# Substitutions in a nanobody against 5-hydroxyisourate hydrolase

The target is 5-hydroxyisourate hydrolase, an enzyme of uric acid breakdown, from a bacterium of the Terrabacteria group.

Target sequence, possibly one domain of the protein: MARATLSTHVLDTTNGVPAVGVEVALYSNGTLAAKGTTGTDGRVARLGEDHEPGTYRLVFDVGGYFRSRQLDTFFGSVTLEVRLRDGHQHIPLLVSRYGVVSYLGS

The site spans strands and neighbouring loops. The target's strands carry hydrophobic L11, V17, P18, L94 and V101, along with H9, G16, R43, H88 and H90. Its loops add D41, A45, R46 and Y103, among others.

Starting nanobody: DVQLVESGGGLVQAGGSLRLSCAASGFTFSKQDLYWGRQAPGKGREWVSGIYVVGGVKAYASSVKGRFTISRDNAKNTLYLQMNNLKPEDTALYYCARDLDSYSDSDDSYYWGQGTQVTVSS

Predicted starting complex, target first:
């Protein structure tokens, strides 16, 4: 039985710290499959339970994060369309007020 | 098997310095984001610093920023933490860590080393 699991962490590269309190949502075909909020290390260690492999949209509320800190940003949210595969995937997001980098962690 | 072995801890006076090392094996070191964490007596484990493969980005908990420096030597498969201007509240068991590559019972999603003790006297 193929099972996908997902973690993420968000780094605030403007301030050089973990991005604490970022809302993260995972969608399958427009339906919310999971949600979480980054902890004190900027991580959602477990975004939902096991998922079927397939295409998902992973949405980070970057705008809310910077607004709560009284900082302007280009972004409202950052959405990644990802293809989850059997096994565990870790997807970091490095974000500043005006830039974003994401990649598949090993 | 993945192994993370910390060393370099010890007893040091407040204001002093220590350099921790983490020898890594069992994975492709240069492709991993790596972290330091610590656990003070009676407290939960706290994230301290991270070094990221993409862009060579480094990040620090606000309590240590400006005093601690994370670095890595890919040729030696070794992660370092240079700790300067140490304070009694830095006393803790220090661990290096990497991201888990499989789901486990761990509630924090890290693969932790054994730890090395740092004790800062006032």
């Amino acid at each position: 039985m193929a099972r996908a699991t997902l973690s993420t962490h968000v780094l605030d590269t403007t301030n050089g710290v973990p991005a604490v309190g970022v809302e993260v949502a995972l969608y399958s075909n427009g339906t919310l499959a999971a949600k979480g909020t980054t902890g004190t290390d900027g991580r959602v260690a477990r975004l939902g339970e096991d998922h079927e492999p397939g295409t998902y949209r992973l949405v980070f509320d970057v705008g809310g994060y910077f607004r709560s800190r009284q900082l302007d940003t280009f972004f409202g949210s950052v959405t990644l369309e990802v293809r989850l595969r059997d096994g565990h995937q870790h997807i970091p997001l490095l974000v500043s007020r005006y830039g974003v980098v994401s990649y598949l962690g090993s | 098997d993945v192994q993370l072995v910390e060393s370099g801890g010890g007893l040091v006076q407040a204001g002093g310095s220590l350099r921790l090392s983490c020898a890594a094996s069992g994975f492709t070191f240069s492709k991993q984001d790596l972290y330091w964490g610590r656990q003070a007596p009676g407290k939960g484990r706290e994230w301290v610093s991270g070094i990221y493969v993409v862009g060579g980005v480094k990040a620090y908990a606000s309590s240590v920023k400006g005093r601690f420096t994370i670095s890595r030597d890919n040729a030696k498969n070794t992660l370092y933490l240079q700790m300067n201007n140490l304070k009694p509240e830095d006393t803790a068991l220090y661990y290096c860590a990497r991201d888990l590559d499989s789901y486990s019972d761990s509630d924090d999603s890290y693969y932790w080393g054994q730890g090395t003790q740092v004790t800062v006297s006032s």

Numbering is sequential along each chain and follows no antibody scheme. Every substitution is in the binder's recognition loops, CDR1 to CDR3. The structures and binding changes described here are computed predictions, not experimental observations.

## Variant 1: D to V at position 33, Y to E at 103, Y to Q at 110

This variant underperforms the starting design in silico by a wide margin. Originally, binder D33 in CDR1 hydrogen-bonds to target Y103. In CDR3, binder Y103 bonds to target R46, and binder Y110 to target D41 and R43. The variant cannot be placed reliably on the target, so its new contacts are unknown and no single substitution takes the blame.

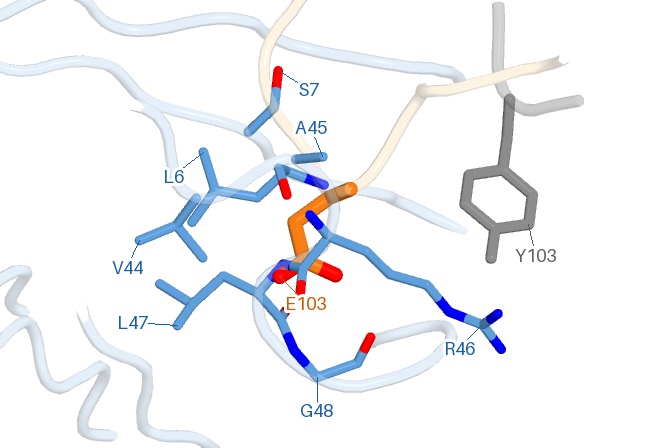
Y to E at position 103, laid onto the earlier pose, with the old side chain gray, the new one orange and target residues including S7, A45 and R46 blue. Dashes in these pictures mark polar contacts in a single prediction; the description keeps to bonds found in a majority of the models.

## Variant 2: Y to V at position 103, Y to I at 110

The pair is predicted to be severely damaging. Aliphatic side chains cannot reproduce the hydrogen bonds these CDR3 tyrosines make to target R46, D41 and R43. That may be why no dependable binding mode emerges, though either substitution could be responsible.

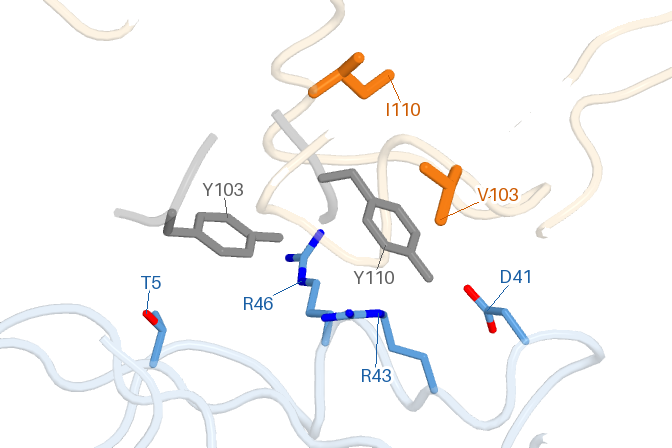
Y to V at position 103 and Y to I at 110, overlaid on the earlier pose beside target T5, D41, R43 and R46.

## Variant 3: V to F at position 57, A to M at 59

These CDR2 substitutions together underperform in silico. Binder F57 keeps valine's contact with target L94 but trades L11 for T13. Binder M59 reaches beyond target L11 to T13, G16 and V17, and binder Q32 gains a hydrogen bond to the backbone of target S106. The broader contact does not explain the decline, and the starting design stays.

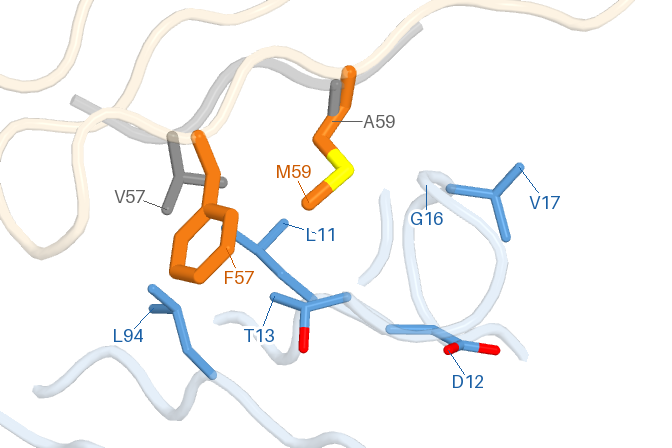
A to M at position 59 and V to F at 57, with target L11, T13, G16, V17 and L94.

## Variant 4: Y to E at position 35, S to D at 109

The variant underperforms heavily in silico. Binder Y35 in CDR1 normally rests against target H9 and hydrogen-bonds to R43, while binder S109 in CDR3 touches target A45. Acidic side chains might seem suited to an arginine's surroundings, yet this pair yields no credible complex.

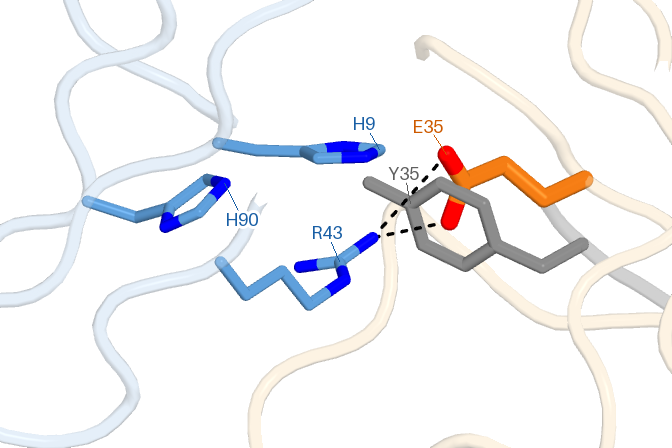
Y to E at position 35, near target H9, R43 and H90.

## Variant 5: Y to F at position 35, S to G at 102

This combination is predicted to be very damaging, and its placement is uncertain. Phenylalanine retains the ring that meets target H9 but lacks the hydroxyl that bonds to R43. Binder S102 only grazes target H88, so the hydroxyl is the likelier cause, although glycine could also loosen CDR3.

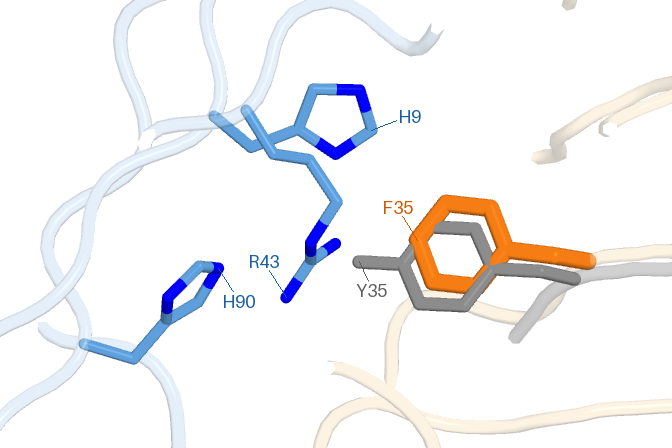
Y to F at position 35, beside target H9, R43 and H90.

## Variant 6: Y to F at position 52

This CDR2 substitution outperforms the starting design in silico and becomes the running best. The ring still lies against target H9 and L11 and now reaches L94. Elsewhere, binder Y35 gains a hydrogen bond to target H9, while binder A59 loses touch with target L11. A ring without a polar hydroxyl plausibly suits this leucine-lined patch better.

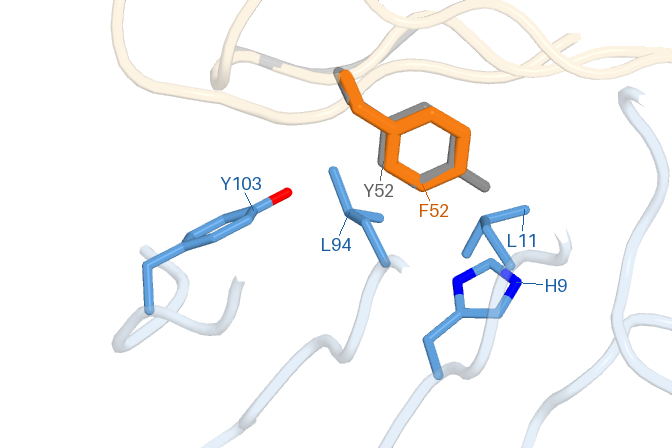
Y to F at position 52, among target H9, L11, L94 and Y103.

## Variant 7: V to I at position 53, S to Y at 102

The pair is predicted to be advantageous and is carried forward. In CDR2, the longer isoleucine turns a glancing contact with target Y103 into real packing. In CDR3, tyrosine brushes target H88 as lightly as serine does. Binder Y35 loses its hydrogen bond to target H9. The contacts point toward position 53, but its effect is not isolated.

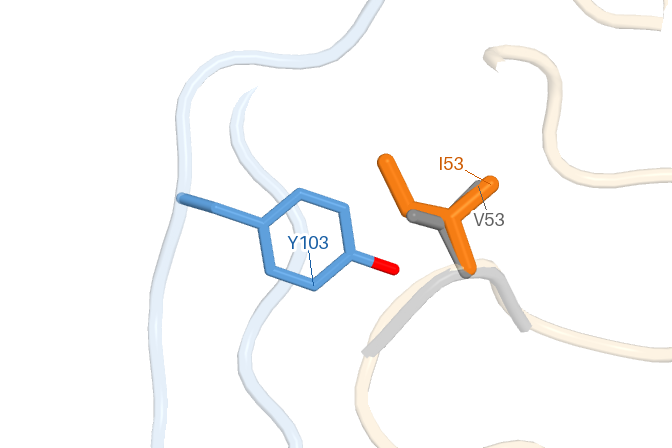
V to I at position 53, next to target Y103.

## Variant 8: A to V at position 59

Valine outperforms the running best in silico and is kept. At this stage, the CDR2 alanine touches only target V17. Valine spreads across target L11, G16, V17 and P18, and binder F52 regains contact with target L94. A compact, branched side chain appears to fill this hydrophobic spot well. The longer methionine of variant 3 may fit less well, though it is not tested alone.

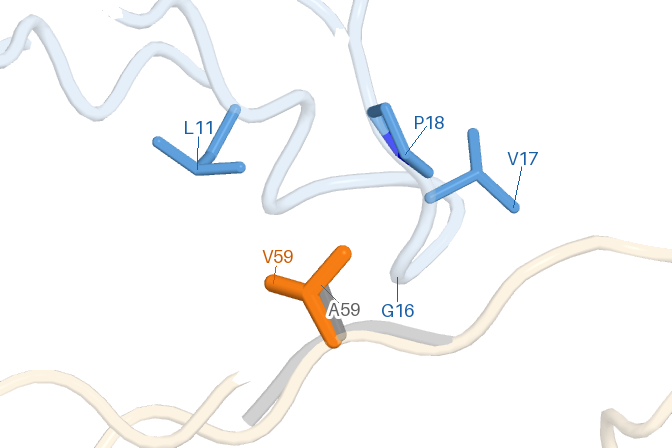
A to V at position 59, with target L11, G16, V17 and P18.

## Variant 9: Q to Y at position 32, Y to G at 103, D to G at 105

These substitutions are predicted to be highly damaging. Beforehand, binder Q32 in CDR1 only skims target S106, and binder D105 skims target R46, against which binder Y103 packs and hydrogen-bonds. The glycines strip side chains from CDR3 and may make it too flexible, but there is no trustworthy complex to check this against.

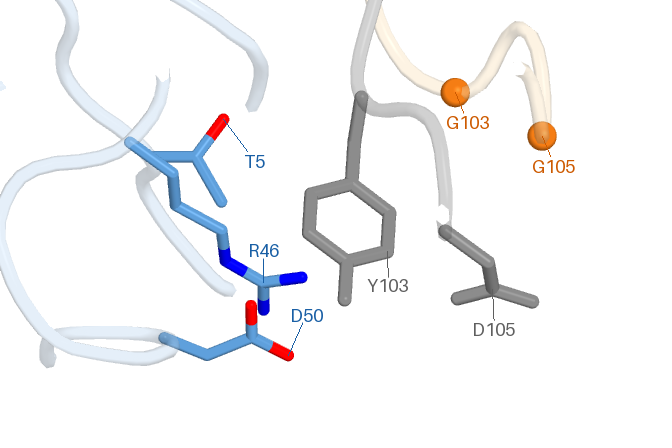
Y to G at position 103 and D to G at 105, near target T5, R46 and D50.

## Variant 10: V to M at position 54

Methionine is predicted to be tolerated, with essentially no change, and the running best keeps valine. Either side chain at this CDR2 position lies against target V101 and Y103, so the extra length seems to find nothing new to hold.

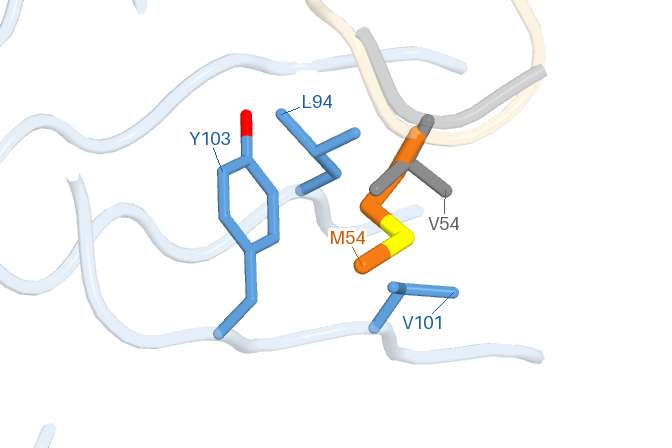
V to M at position 54, beside target L94, V101 and Y103.

## Variant 11: Y to R at position 35, F to Y at 52

In silico, this variant greatly underperforms and has no well-defined position on the target. Arginine replaces the CDR1 ring that meets target H9 and bonds to R43, and would bring like charges together. Position 52 merely reverts to a tyrosine that supports a complex in the starting design, so position 35 is the stronger suspect.

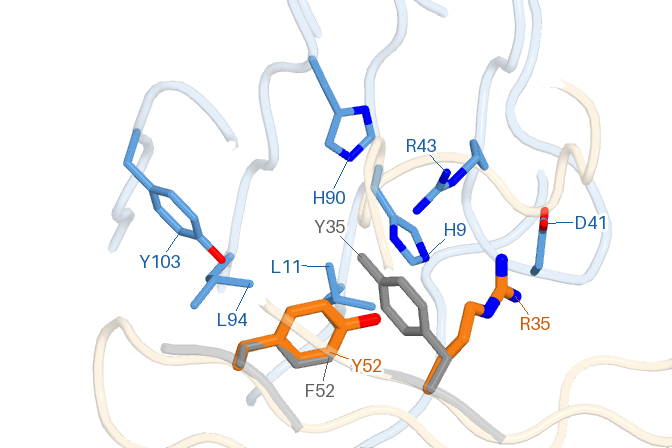
F to Y at position 52 and Y to R at 35, laid onto the earlier pose with target H9, L11, R43 and L94.

## Variant 12: V to A at position 59, D to G at 99, L to R at 100

The set is predicted to be strongly damaging. It undoes the CDR2 gain of variant 8 and removes the CDR3 salt bridge from binder D99 to target R43. It also adds positive charge where binder L100 grazes target H88. Any of these could contribute, and the new contacts cannot be resolved.

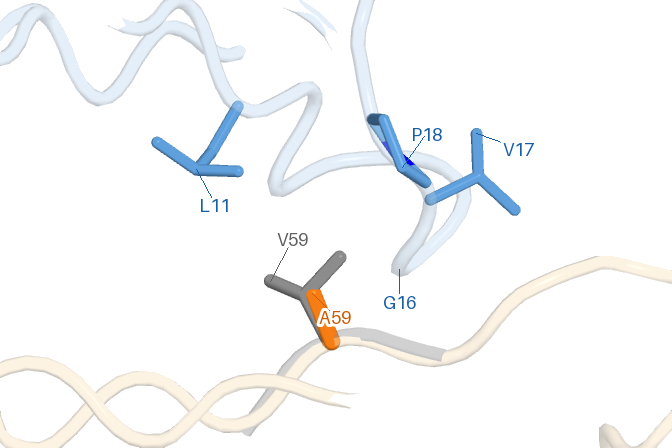
V to A at position 59, overlaid on the earlier pose with target L11, G16, V17 and P18.

## Variant 13: F to M at position 52, S to A at 104, S to I at 106

This variant underperforms the running best in silico. Methionine keeps target L11 and L94 but loses the ring's contact with H9. Neither CDR3 position touches the target steadily, before or after. Binder Y35 gains a hydrogen bond to target H9, but binder W47 leaves that histidine, and hydrogen bonds disappear from binder K65 to target N15 and from the binder's S109 backbone to target R43. The missing ring may be responsible, though the CDR3 substitutions could contribute.

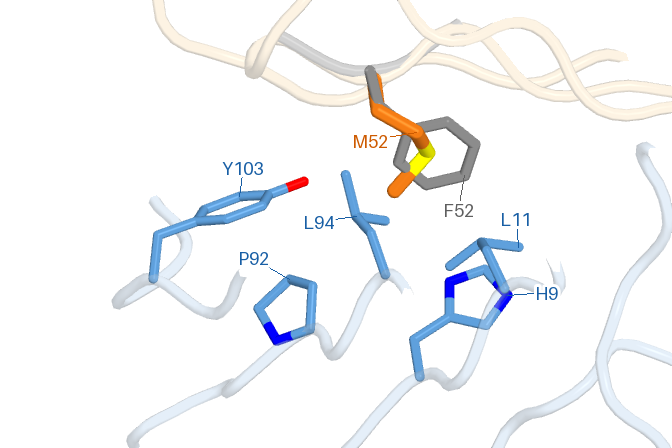
F to M at position 52, among target H9, L11, P92, L94 and Y103.

## Variant 14: F to I at position 52

Isoleucine is predicted to be damaging. It holds target L11 and L94 and adds target Y103, but, like methionine, misses H9. Binder V54 and V57 lose target V101 and L94 respectively, and the backbone bond from binder S109 to target R43 goes again. Hydrophobicity alone seems insufficient here, where a flat ring can span both histidine and leucine.

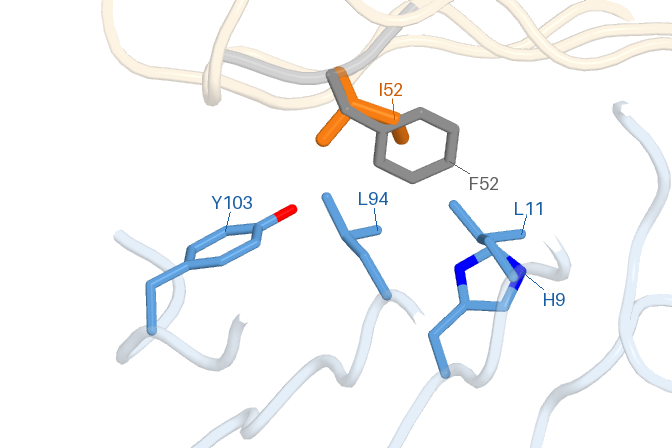
F to I at position 52, with target H9, L11, L94 and Y103.

## Variant 15: V to Y at position 54, L to A at 100, Y to V at 103

Together these outperform the running best in silico, and all are carried forward. In CDR2, binder Y54 adds target L94 to the existing contacts with target V101 and Y103. In CDR3, position 100 still only brushes target H88. Binder V103 gives up target T5 and the hydrogen bond to R46, but sits against R46 and H88.

Wider aromatic coverage at position 54 is a plausible contributor, though credit cannot be separated. Since valine at 103 is acceptable here, the result of variant 2 more probably reflects position 110.

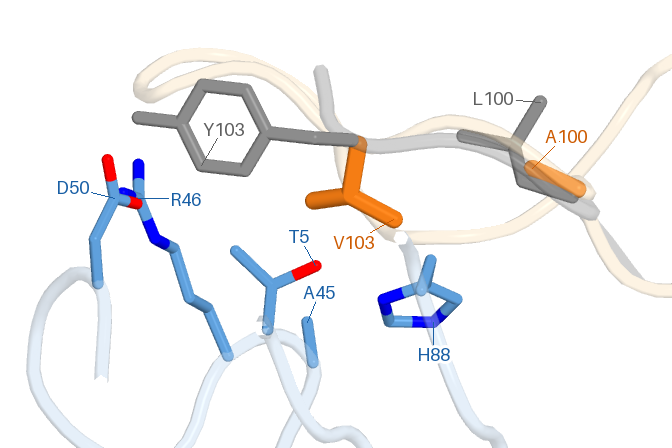
Y to V at position 103 and L to A at 100, near target T5, A45, R46 and H88.

## Variant 16: D to N at position 99, D to L at 107

This CDR3 pair underperforms in silico. Binder N99 still touches target H90, but the salt bridge to target R43 becomes a hydrogen bond from a neutral amide. Position 107 remains marginal at target A45, while binder D105 loses a salt bridge to target R46. Poorer charge pairing with the target's arginines is a reasonable explanation.

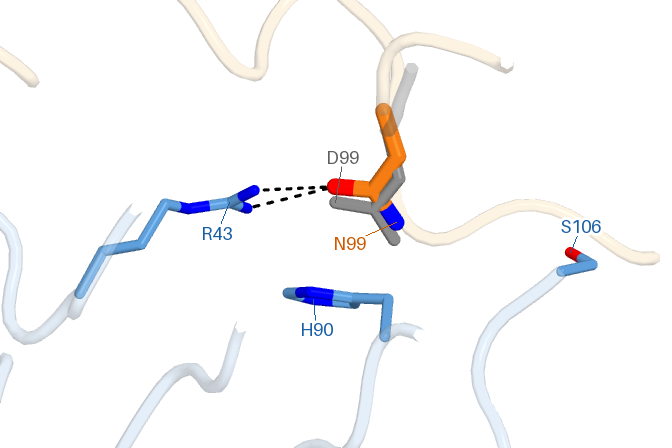
D to N at position 99, with target R43, H90 and S106.

## Variant 17: Y to F at position 110

This single CDR3 substitution is predicted to be severely damaging. The tyrosine hydrogen-bonds to target D41 and R43 and lies against R43. With only its hydroxyl removed, no reliable complex forms in the prediction. That suggests the polar bonding is critical, and it fits variants 1 and 2, which also replace this tyrosine.

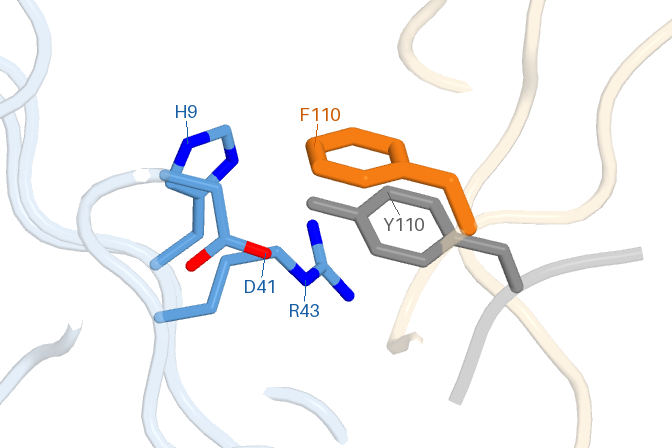
Y to F at position 110, beside target H9, D41 and R43.

## Variant 18: D to V at position 108

Valine here underperforms in silico. The CDR3 aspartate only skirts target R43 and A45, and valine makes no lasting contact. Its neighbour, binder S109, loses its side-chain hydrogen bond to target R43 and its contact with A45, leaning against R43 instead. The aspartate may therefore help by holding the loop in shape.

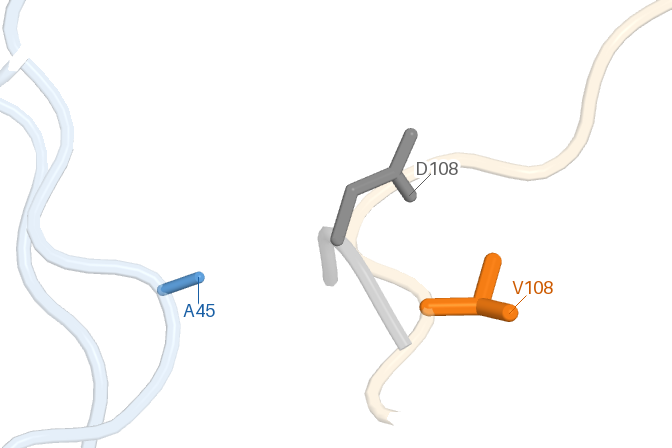
D to V at position 108, near target A45.

## Variant 19: S to I at position 109

The substitution is predicted to be very damaging. Serine in this CDR3 position hydrogen-bonds to target R43 through its backbone and side chain, and touches A45. Isoleucine packs against the same residues without those bonds. Nonpolar bulk appears to be a poor replacement for polar bonding to this arginine.

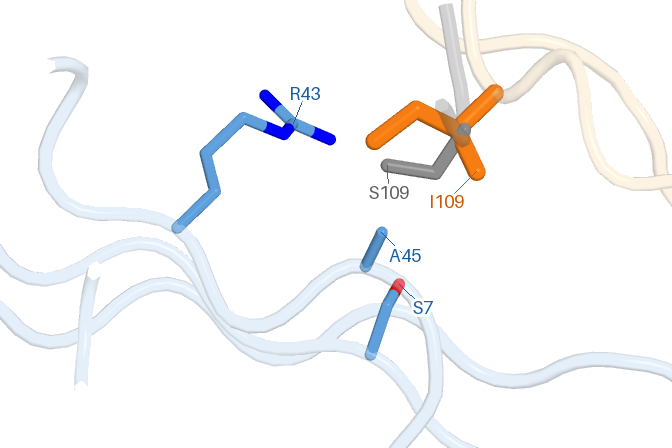
S to I at position 109, with target S7, R43 and A45.

## The final design

Variant 15 is the overall best and far outperforms the starting design in silico. In CDR2 it carries Y to F at position 52, V to I at 53, V to Y at 54 and A to V at 59. In CDR3 it carries L to A at position 100, S to Y at 102 and Y to V at 103.

Final sequence: DVQLVESGGGLVQAGGSLRLSCAASGFTFSKQDLYWGRQAPGKGREWVSGIFIYGGVKVYASSVKGRFTISRDNAKNTLYLQMNNLKPEDTALYYCARDADYVSDSDDSYYWGQGTQVTVSS

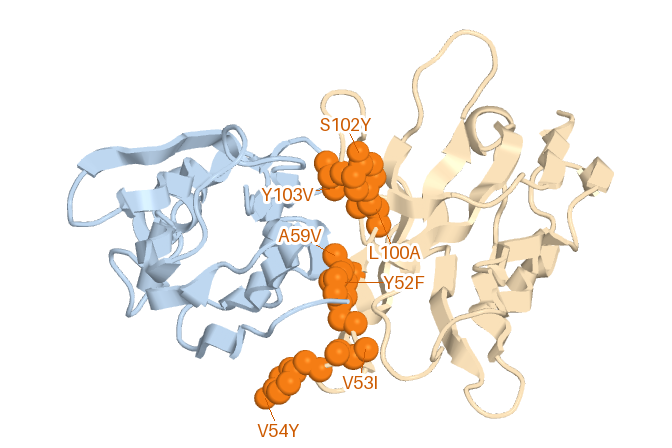
The whole final complex, with the target pale blue, the binder pale orange and side chains that differ from the start as orange spheres.

## What this target wants from a binder

The predictions favor a polar network around target R43 and D41. On the binder, that means tyrosines at 35 and 110, aspartate at 99 and serine at 109, apparently supported by aspartate at 108. The evidence is cleanest at 108 to 110, each of which is substituted alone.

Over target L11, V17, L94, V101 and Y103, they favor well-fitted hydrophobic side chains from CDR2. Phenylalanine at 52 and valine at 59 each help individually, while isoleucine at 53 and tyrosine at 54 belong to favorable combinations. The modelled interface also pairs binder D33 with target Y103, binder D105 with target R46, and the binder's framework W47 and Y60 with target P18 and G16 respectively. Binder position 103 need not be aromatic.

The predictions argue against removing hydroxyls or negative charge near target R43, replacing the ring at 52 with an aliphatic chain, and enlarging 57 and 59 together.